Pairing strands with a galectin-4-like protein

The target is a galectin-4-like protein from Rhagoletis zephyria, possibly one domain of it: MDPVKYPYLPHGQSPYVSPPAQSPESQQSQSPPPYQSVQPPYNPASSPPLVTSKPQAPKPPAPKPPLATDYKITVRGRVKKFAKQFAIDIVSGGHILLHMNVRFGYFGDITVFNSYTNSEWGPEERRNFITLKRGTFFSITIESRGGFYFIDVNNGEKYTYVKRFPEGPTRELKISKVEDNDVSITGFEIAPF

The starting design is a 63-residue minibinder: MTIVVRLDPDGRPLRVTFERPDPTTLDVRIEHDGRVYRFRATDGVVEPLTDRDAPVRVELVPR

Here is the predicted structure of the unmutated complex.
């Protein structure tokens, strides 16, 4: 079993991987509204567009571009009694670098990890997190460090996901695949290193 | 240093965008329940960049 070297490159290094098109998750309405966020988020009022001109700092501006540094973000909330699913996405540069889709089913629960890059889903990776159950509070920590996302559910159930595409310096955490009866998010924490 | 953000209990949809313009600064934009809140954390000091109507509470917690 040869784990390919950390693919900081687009998944094109795996020529035989084409599941996104065939994978049940690809394209199936669950699909991202892409990233749009990106749009350049562009939502102005709000956006620093674009940061085309940095916010007015009174200090001498550093001419450096933003940094794609390591980070750790924890999301806290409660899974509702009738939850069907939700997902946590890390989005950067128009790609979903990490899609963590938690599903609650009649025949059992499953979490499905994938990435959506260059308008394609990659292969799924599946895991059951036993403590992530309907009607319970949770914390989910995602640490982006080096070539990996280290996920920790409820401070005890860990999973390591190898990054399939490099992150850009602007990152977005987004709760997706969610309806009113699924989850209530109470807060989040970001640890800048 | 950890930035802790607490949301209104009905906290969806949630979207958080963050970027680091330099090693000591983190810019954060939170979109929650149709409202947007922005702040900048620099060296342990949080500066809100939008008005205070946002339904979020931000604090810094030393690690």
């Amino acid at each position: 079993m040869d784990p390919v070297k950390y693919p900081y490159l687009p998944h094109g290094q795996s020529p035989y991987v084409s599941p996104p098109a065939q994978s049940p998750e690809s394209q199936q309405s669950q699909s991202p509204p892409p990233y749009q966020s990106v749009q350049p988020p562009y939502n102005p009022a709000s956006s620093p567009p674009l940061v085309t001109s940095k916010p007015q700092a009174p200090k001498p501006p550093a001419p450096k571009p933003p940094l794609a540094t390591d980070y750790k973000i924890t999301v806290r909330g409660r899974v509702k009694k009738f939850a069907k699913q939700f997902a946590i996405d890390i989005v950067s540069g128009g790609h979903i670098l990490l899609h963590m889709n938690v599903r609650f089913g009649y025949f059992g629960d499953i979490t499905v990890f994938n990435s959506y890059t260059n308008s394609e889903w990659g292969p799924e990776e599946r895991r059951n997190f036993i403590t992530l159950k309907r009607g319970t509070f949770f914390s989910i920590t995602i640490e982006s460090r080096g070539g990996f996302y280290f996920i920790d559910v409820n401070n005890g159930e860990k999973y390591t996901y190898v990054k399939r595409f490099p992150e850009g310096p602007t990152r977005e955490l987004k709760i997706s695949k969610v309806e009113d009866n699924d989850v209530s998010i109470t807060g989040f924490e970001i640890a800048p290193f | 240093m950890t930035i802790v953000v607490r949301l209104d209990p009905d906290g969806r949809p949630l979207r958080v965008t963050f970027e680091r313009p330099d090693p000591t600064t983190l810019d954060v934009r939170i979109e929650h329940d149709g409202r947007v809140y922005r702040f900048r954390a620099t060296d342990g000091v949080v500066e809100p960049l939008t008005d205070r109507d946002a339904p979020v509470r931000v604090e810094l917690v030393p690690r």

All structures and effects on binding here are computed estimates, untested by experiment.

The binder lays a strand against each of two target strands. Its first strand makes backbone hydrogen bonds from Ile3, Val5 and Leu7 to the target's Ile190, Phe188 and Thr186. Its second does the same from Leu14, Val16 and Phe18 to the target's Ile175, Leu173 and Arg171. Several hydrophobic binder side chains gather on the target's Phe188 and Ile190, while the binder's Arg12 and Arg15 form salt bridges with the target's Asp180 and Glu172. This design is the current lead as the rounds begin.

What does Arg12Thr + Pro13Phe do in the loop between those two binder strands? It is predicted to stabilize the complex. Arg12 gives up its salt bridge to the target's Asp180, and the shorter threonine instead rests against the target's Val178 and hydrogen-bonds to the backbone of Val183. Neither Pro13 nor Phe13 holds a consistent contact. A close-fitting polar group may be worth more here than an exposed salt bridge, though neither substitution is tested alone. Both are carried forward in the current lead.

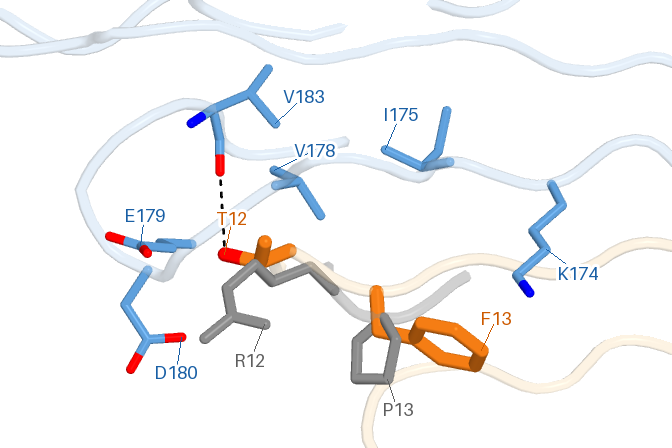
Arg12Thr + Pro13Phe near the target's Val178, Asp180 and Val183, with old side chains gray, new ones orange and target residues blue. Only one of the repeated predictions is pictured each time, with dashes for its possible hydrogen bonds; a bond that most other predictions lack is treated as absent in the text.

How does the binder's first strand respond to Leu7Pro? The variant is a far poorer predicted binder. Leu7 lies against the target's Ile185, Thr186 and Gly187 and shares a backbone hydrogen bond with Thr186. With proline, the binder cannot be placed reliably at all. Proline has no amide hydrogen to donate and restricts the backbone, so it probably disrupts the strand pairing.

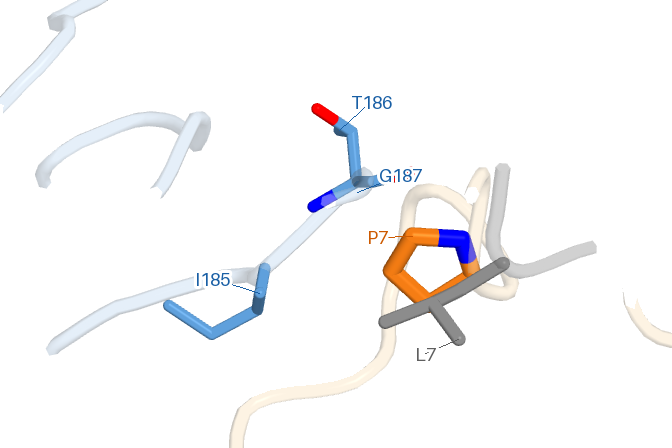
Leu7Pro laid onto the earlier design's pose, beside the target's Ile185, Thr186 and Gly187.

What about Thr17Arg + Arg20Val, in the second strand and the loop after it? This pair is predicted to destabilize the complex severely. Thr17 only grazes the target, and Arg17 finds no lasting partner. Arg20 lies against the target's Ala68 and Pro192 and hydrogen-bonds to the Pro192 backbone, and valine keeps none of this. The binder shifts, and its Leu7, Asp10 and Gly11 lose contacts along the target's Ile185 to Gly187. This round alone cannot apportion the blame.

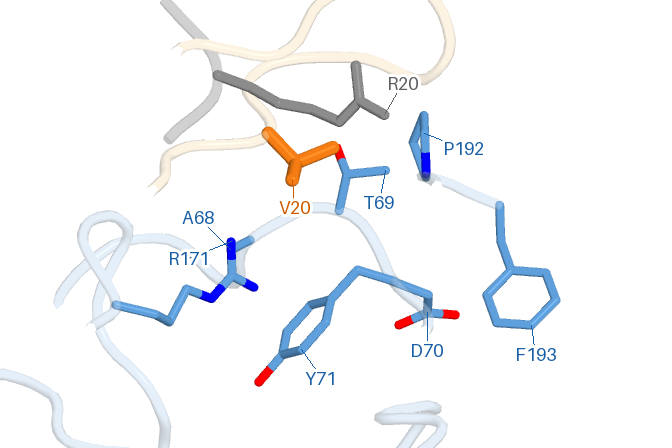
Arg20Val among the target's Ala68, Pro192 and Phe193.

And Arg20Val by itself? Again the predicted binding is much poorer. Valine still touches the target's Pro192, but its short hydrocarbon side chain cannot make the hydrogen bond, and the Ala68 contact goes too. The binder shifts and sheds the same distant contacts. This substitution is therefore sufficient for a large loss, which suggests that arginine's long, polar reach helps set the whole pose.

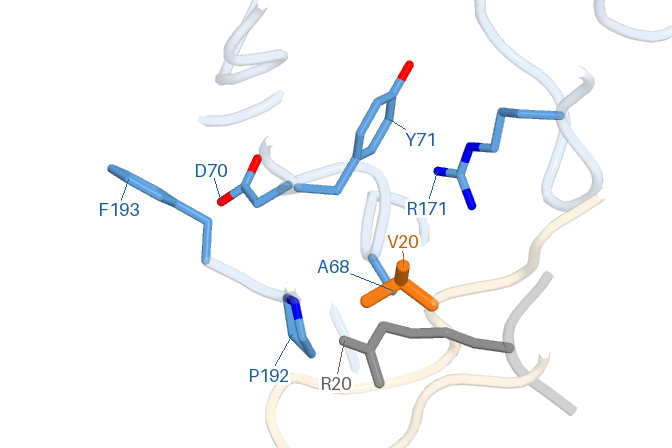
Arg20Val with the target's Ala68, Asp70 and Pro192.

Where does Thr2Pro + Thr17Arg leave things? Predicted stability is essentially unchanged, and the current lead stays. In the first strand, Pro2 merely brushes the target's Glu189, which Thr2 lies against. Arg17 now rests on the target's Thr170 and Glu172, and the binder's Arg20 gains a hydrogen bond to the backbone of the target's Asp70. Either these changes matter little or they cancel. Position 2 precedes the paired stretch, which may be why proline is tolerated.

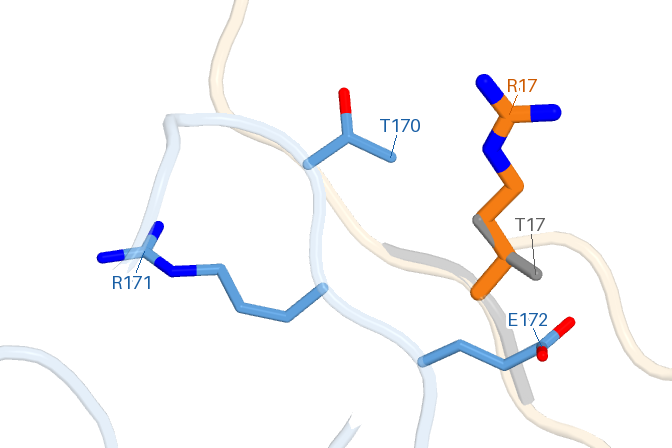
Thr17Arg beside the target's Thr170, Arg171 and Glu172.

What follows from Val4Pro + Arg20Val? A large destabilization is predicted. The current lead has Val4 against the target's Glu189 and Arg20 bonded to the target's Pro192, whereas the variant has no trustworthy pose in which to read contacts. Proline in the middle of a strand is a plausible liability, but Arg20Val is costly enough alone that proline's share is unknown.

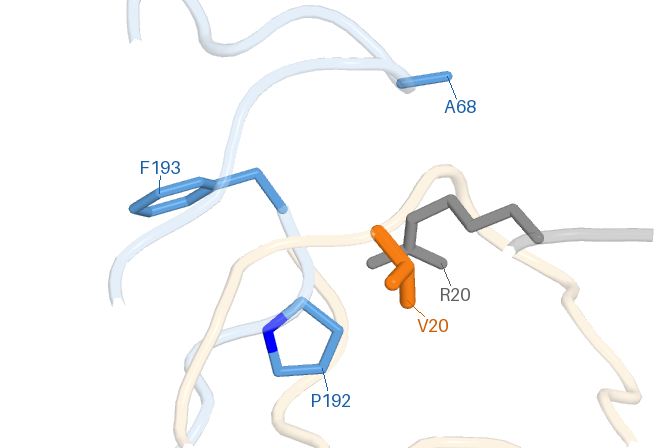
Arg20Val laid onto the earlier design's pose, near the target's Ala68, Pro192 and Phe193.

How does Met1Glu + Glu19Tyr compare? It makes a poorer predicted binder. At the binder's N-terminus, methionine and glutamate both just skim the target around Ala191 and Pro192. In the second strand, Tyr19 keeps Glu19's contact with the target's Thr170 but loses the hydrogen bond to it. That bond is the likelier cause, since a carboxylate suits a threonine hydroxyl, although the two substitutions are not separated.

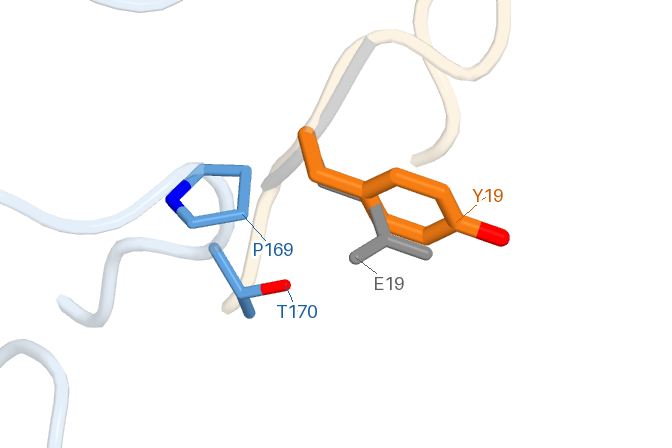
Glu19Tyr next to the target's Pro169 and Thr170.

What does Asp27Leu do in the binder's third strand? It neither stabilizes nor destabilizes the predicted complex appreciably. Neither side chain engages the target, so the added hydrophobic surface has nothing there to cover. A close approach of like charges, between the binder's Arg15 and the target's Lys174, disappears without evident benefit. The current lead is retained.

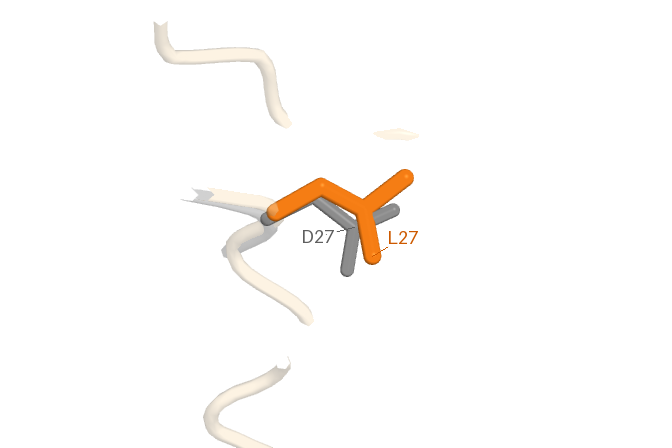
Asp27Leu, with no target residue close enough to be drawn.

Does Thr17Arg + Arg29Glu alter the picture? The variant is about as good a predicted binder as the current lead, and is not kept. Arg17 settles against the target's Thr170, while position 29, in the third strand, stays off the target with either charge. The binder's Met1 gains a backbone hydrogen bond with the target's Phe193, and Arg15 again moves away from the target's Lys174. New contacts at the margins need not add up to a predicted gain.

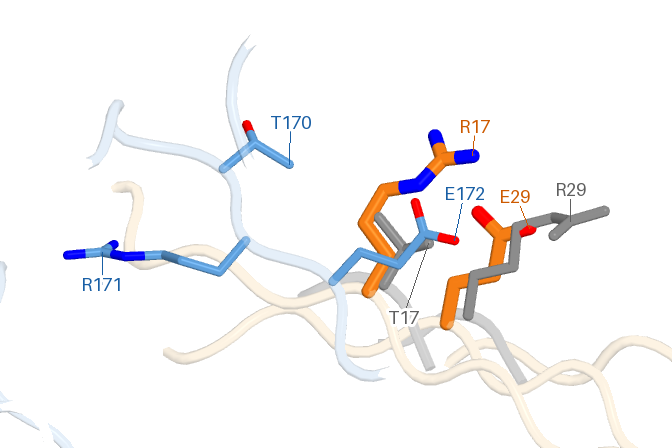
Thr17Arg + Arg29Glu, with the target's Thr170, Arg171 and Glu172.

What happens with Leu7Ala + Arg63Ala? The complex is predicted to be much less stable. Ala7 preserves the backbone bond to the target's Thr186 but loses leucine's packing along Ile185 to Gly187. The binder's C-terminal Arg63 gives up only a glancing contact with the target's Phe193. Elsewhere, the binder's Phe18 trades the target's Tyr71 for Leu67 and Phe188, and Glu19 and Arg20 lose their hydrogen bonds. The missing bulk at position 7 is the natural suspect, though it is not isolated.

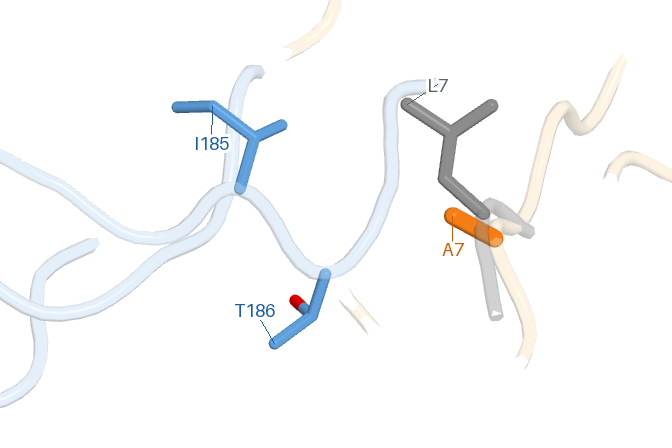
Leu7Ala beside the target's Ile185 and Thr186, with the old binder laid onto the new pose.

What of Arg63His on its own? Predicted binding is about the same, so the current lead stands. Histidine drops the faint contact with the target's Phe193 and makes no other. Arginine seems dispensable here, which supports, without proving, the suspicion about Leu7Ala.

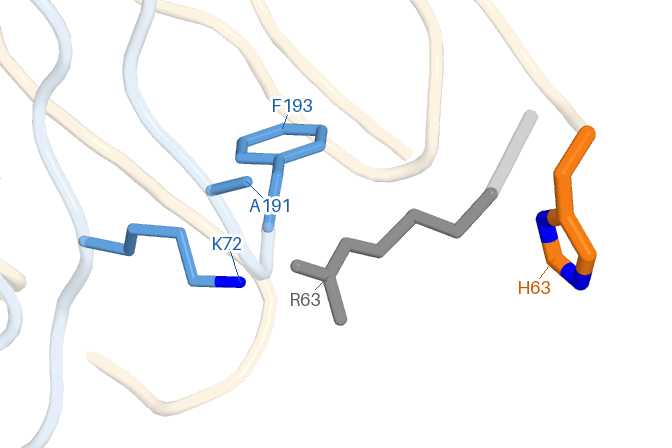
Arg63His near the target's Lys72, Ala191 and Phe193.

How does the first strand take Ile3Arg + Val4Pro? The result is a far poorer predicted binder. Ile3 loses its backbone bond to the target's Ile190 and its packing on Pro192, and position 4 loses the target's Glu189. The binder adopts a different pose, in which neither new residue holds a steady contact. A charge on the hydrophobic face and a proline within the strand could each undo the pairing.

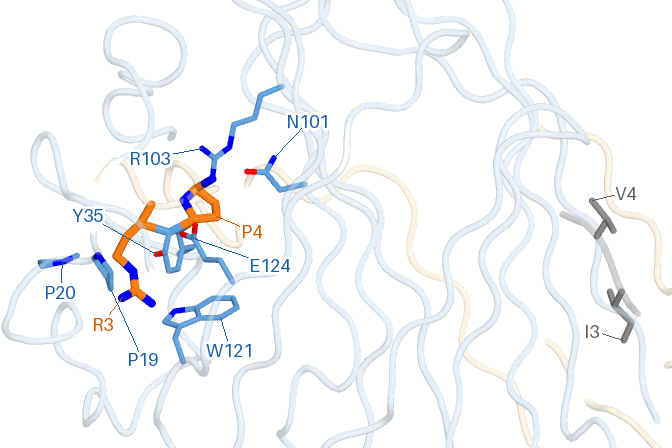
Ile3Arg + Val4Pro with the old binder laid onto the new pose, near the target's Tyr35, Arg103 and Trp121.

What does Leu14Glu do at the start of the second strand? It is predicted to stabilize the complex. Glutamate keeps the backbone bond to the target's Ile175 and gives up leucine's packing on Phe188. The binder shifts: its Leu7 now reaches the target's Phe188, Pro9 makes a backbone hydrogen bond to Ser184, and Phe13 comes to rest on Leu173, while the binder's Asp10, Gly11 and Thr12 lose contacts. Glutamate gains no partner itself, so it may help by leaving the hydrophobic patch to its neighbors. This variant becomes the current lead.

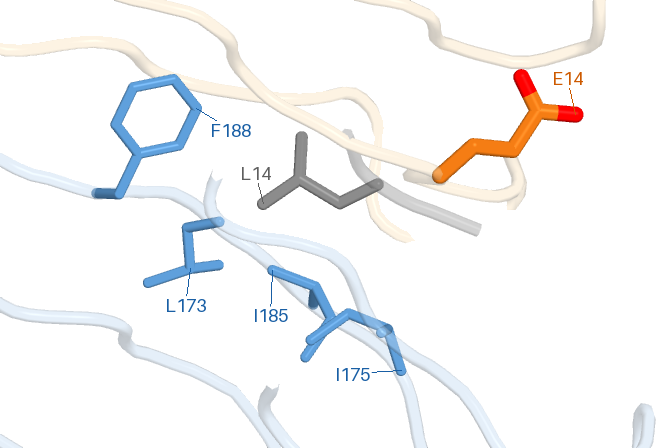
Leu14Glu beside the target's Leu173, Ile175, Ile185 and Phe188.

How does Arg20Val + Arg29Glu fare in this new setting? It is predicted to destabilize the complex greatly. Arg20, here lying against the target's Phe193 and still bonded to the Pro192 backbone, gives way to a valine that only packs against Thr69 and Pro192. Position 29 remains out of contact. The binder shifts and its Leu7 leaves the target's Phe188. Given the earlier rounds, valine is the probable cause.

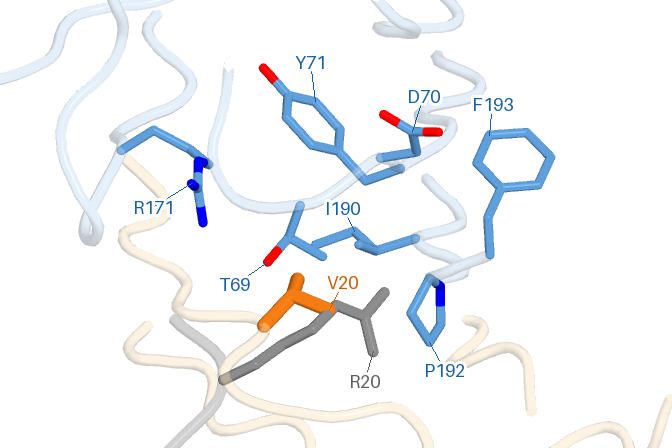
Arg20Val among the target's Thr69, Pro192 and Phe193.

What if position 14 takes a branched hydrocarbon, with Glu14Ile? Predicted binding is far poorer. Isoleucine keeps the backbone bond to the target's Ile175 and adds packing on Ile185, and the binder's Phe18 gains the target's Ile73. However, the binder's Phe13 loses the target's Leu173 and Ile175, and Thr2 loses Glu189. Both leucine and isoleucine trail glutamate here, consistent with a hydrophobic residue at 14 competing with Phe13 for the same patch.

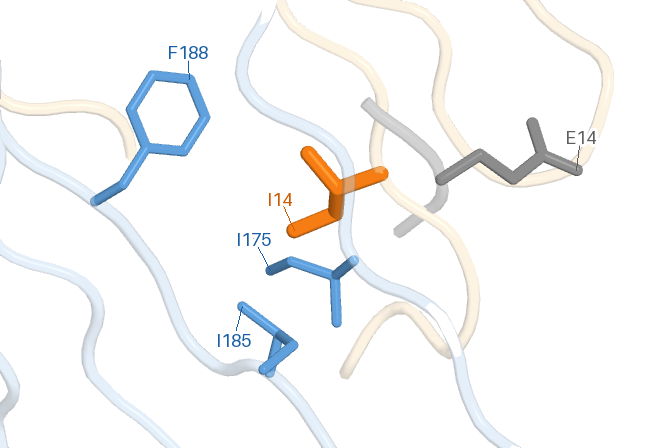
Glu14Ile against the target's Ile175, Ile185 and Phe188.

What comes of Thr17Arg + Glu19Gln? A large loss of stability is predicted. In the current lead, Thr17 scarcely meets the target and Glu19 hydrogen-bonds to the target's Thr170, but the variant yields no dependable pose. Arg17 is tolerated in two earlier pairs, so suspicion falls on Gln19 or on the combination. Glutamine can still hydrogen-bond, and the contacts do not explain so large an effect.

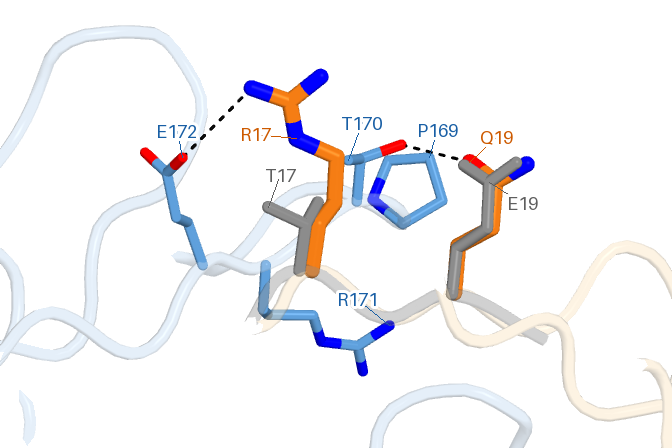
Thr17Arg + Glu19Gln with the target's Pro169, Thr170, Arg171 and Glu172.

The best design overall carries Arg12Thr + Pro13Phe + Leu14Glu. It is a far better predicted binder than the start, with a confidently modeled interface: MTIVVRLDPDGTFERVTFERPDPTTLDVRIEHDGRVYRFRATDGVVEPLTDRDAPVRVELVPR

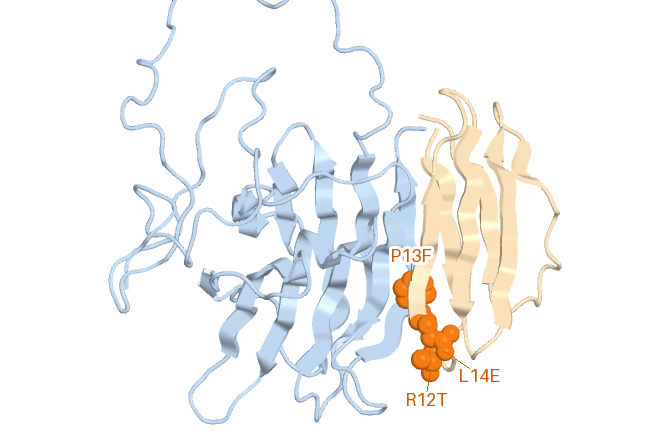
The whole final complex, with the target pale blue, the binder pale orange and the side chains that differ from the start as orange spheres.

The predictions favor a binder that pairs its backbone with both target strands, through binder positions 3, 5 and 7 on one side and 14, 16 and 18 on the other. Between them, hydrophobic binder side chains, including Val5, Leu7, Phe13, Val16 and Phe18, cover the target's Leu173, Ile175, Ile185, Phe188 and Ile190. Threonine at binder position 12 and phenylalanine at 13 are favored as a pair, with glutamate at 14 apparently leaving room for the ring. At the far end, the models prefer Arg20 reaching the backbone of the target's Pro192 and, less certainly, Glu19 bonding to the target's Thr170.

They disfavor valine at binder position 20, leucine or isoleucine at 14, and proline at 7. Alanine at 7, proline at 4 and arginine at 3 are also suspect, though seen only in combinations. The substitutions tried at 2, 17, 27, 29 and 63 offer no evident predicted gain.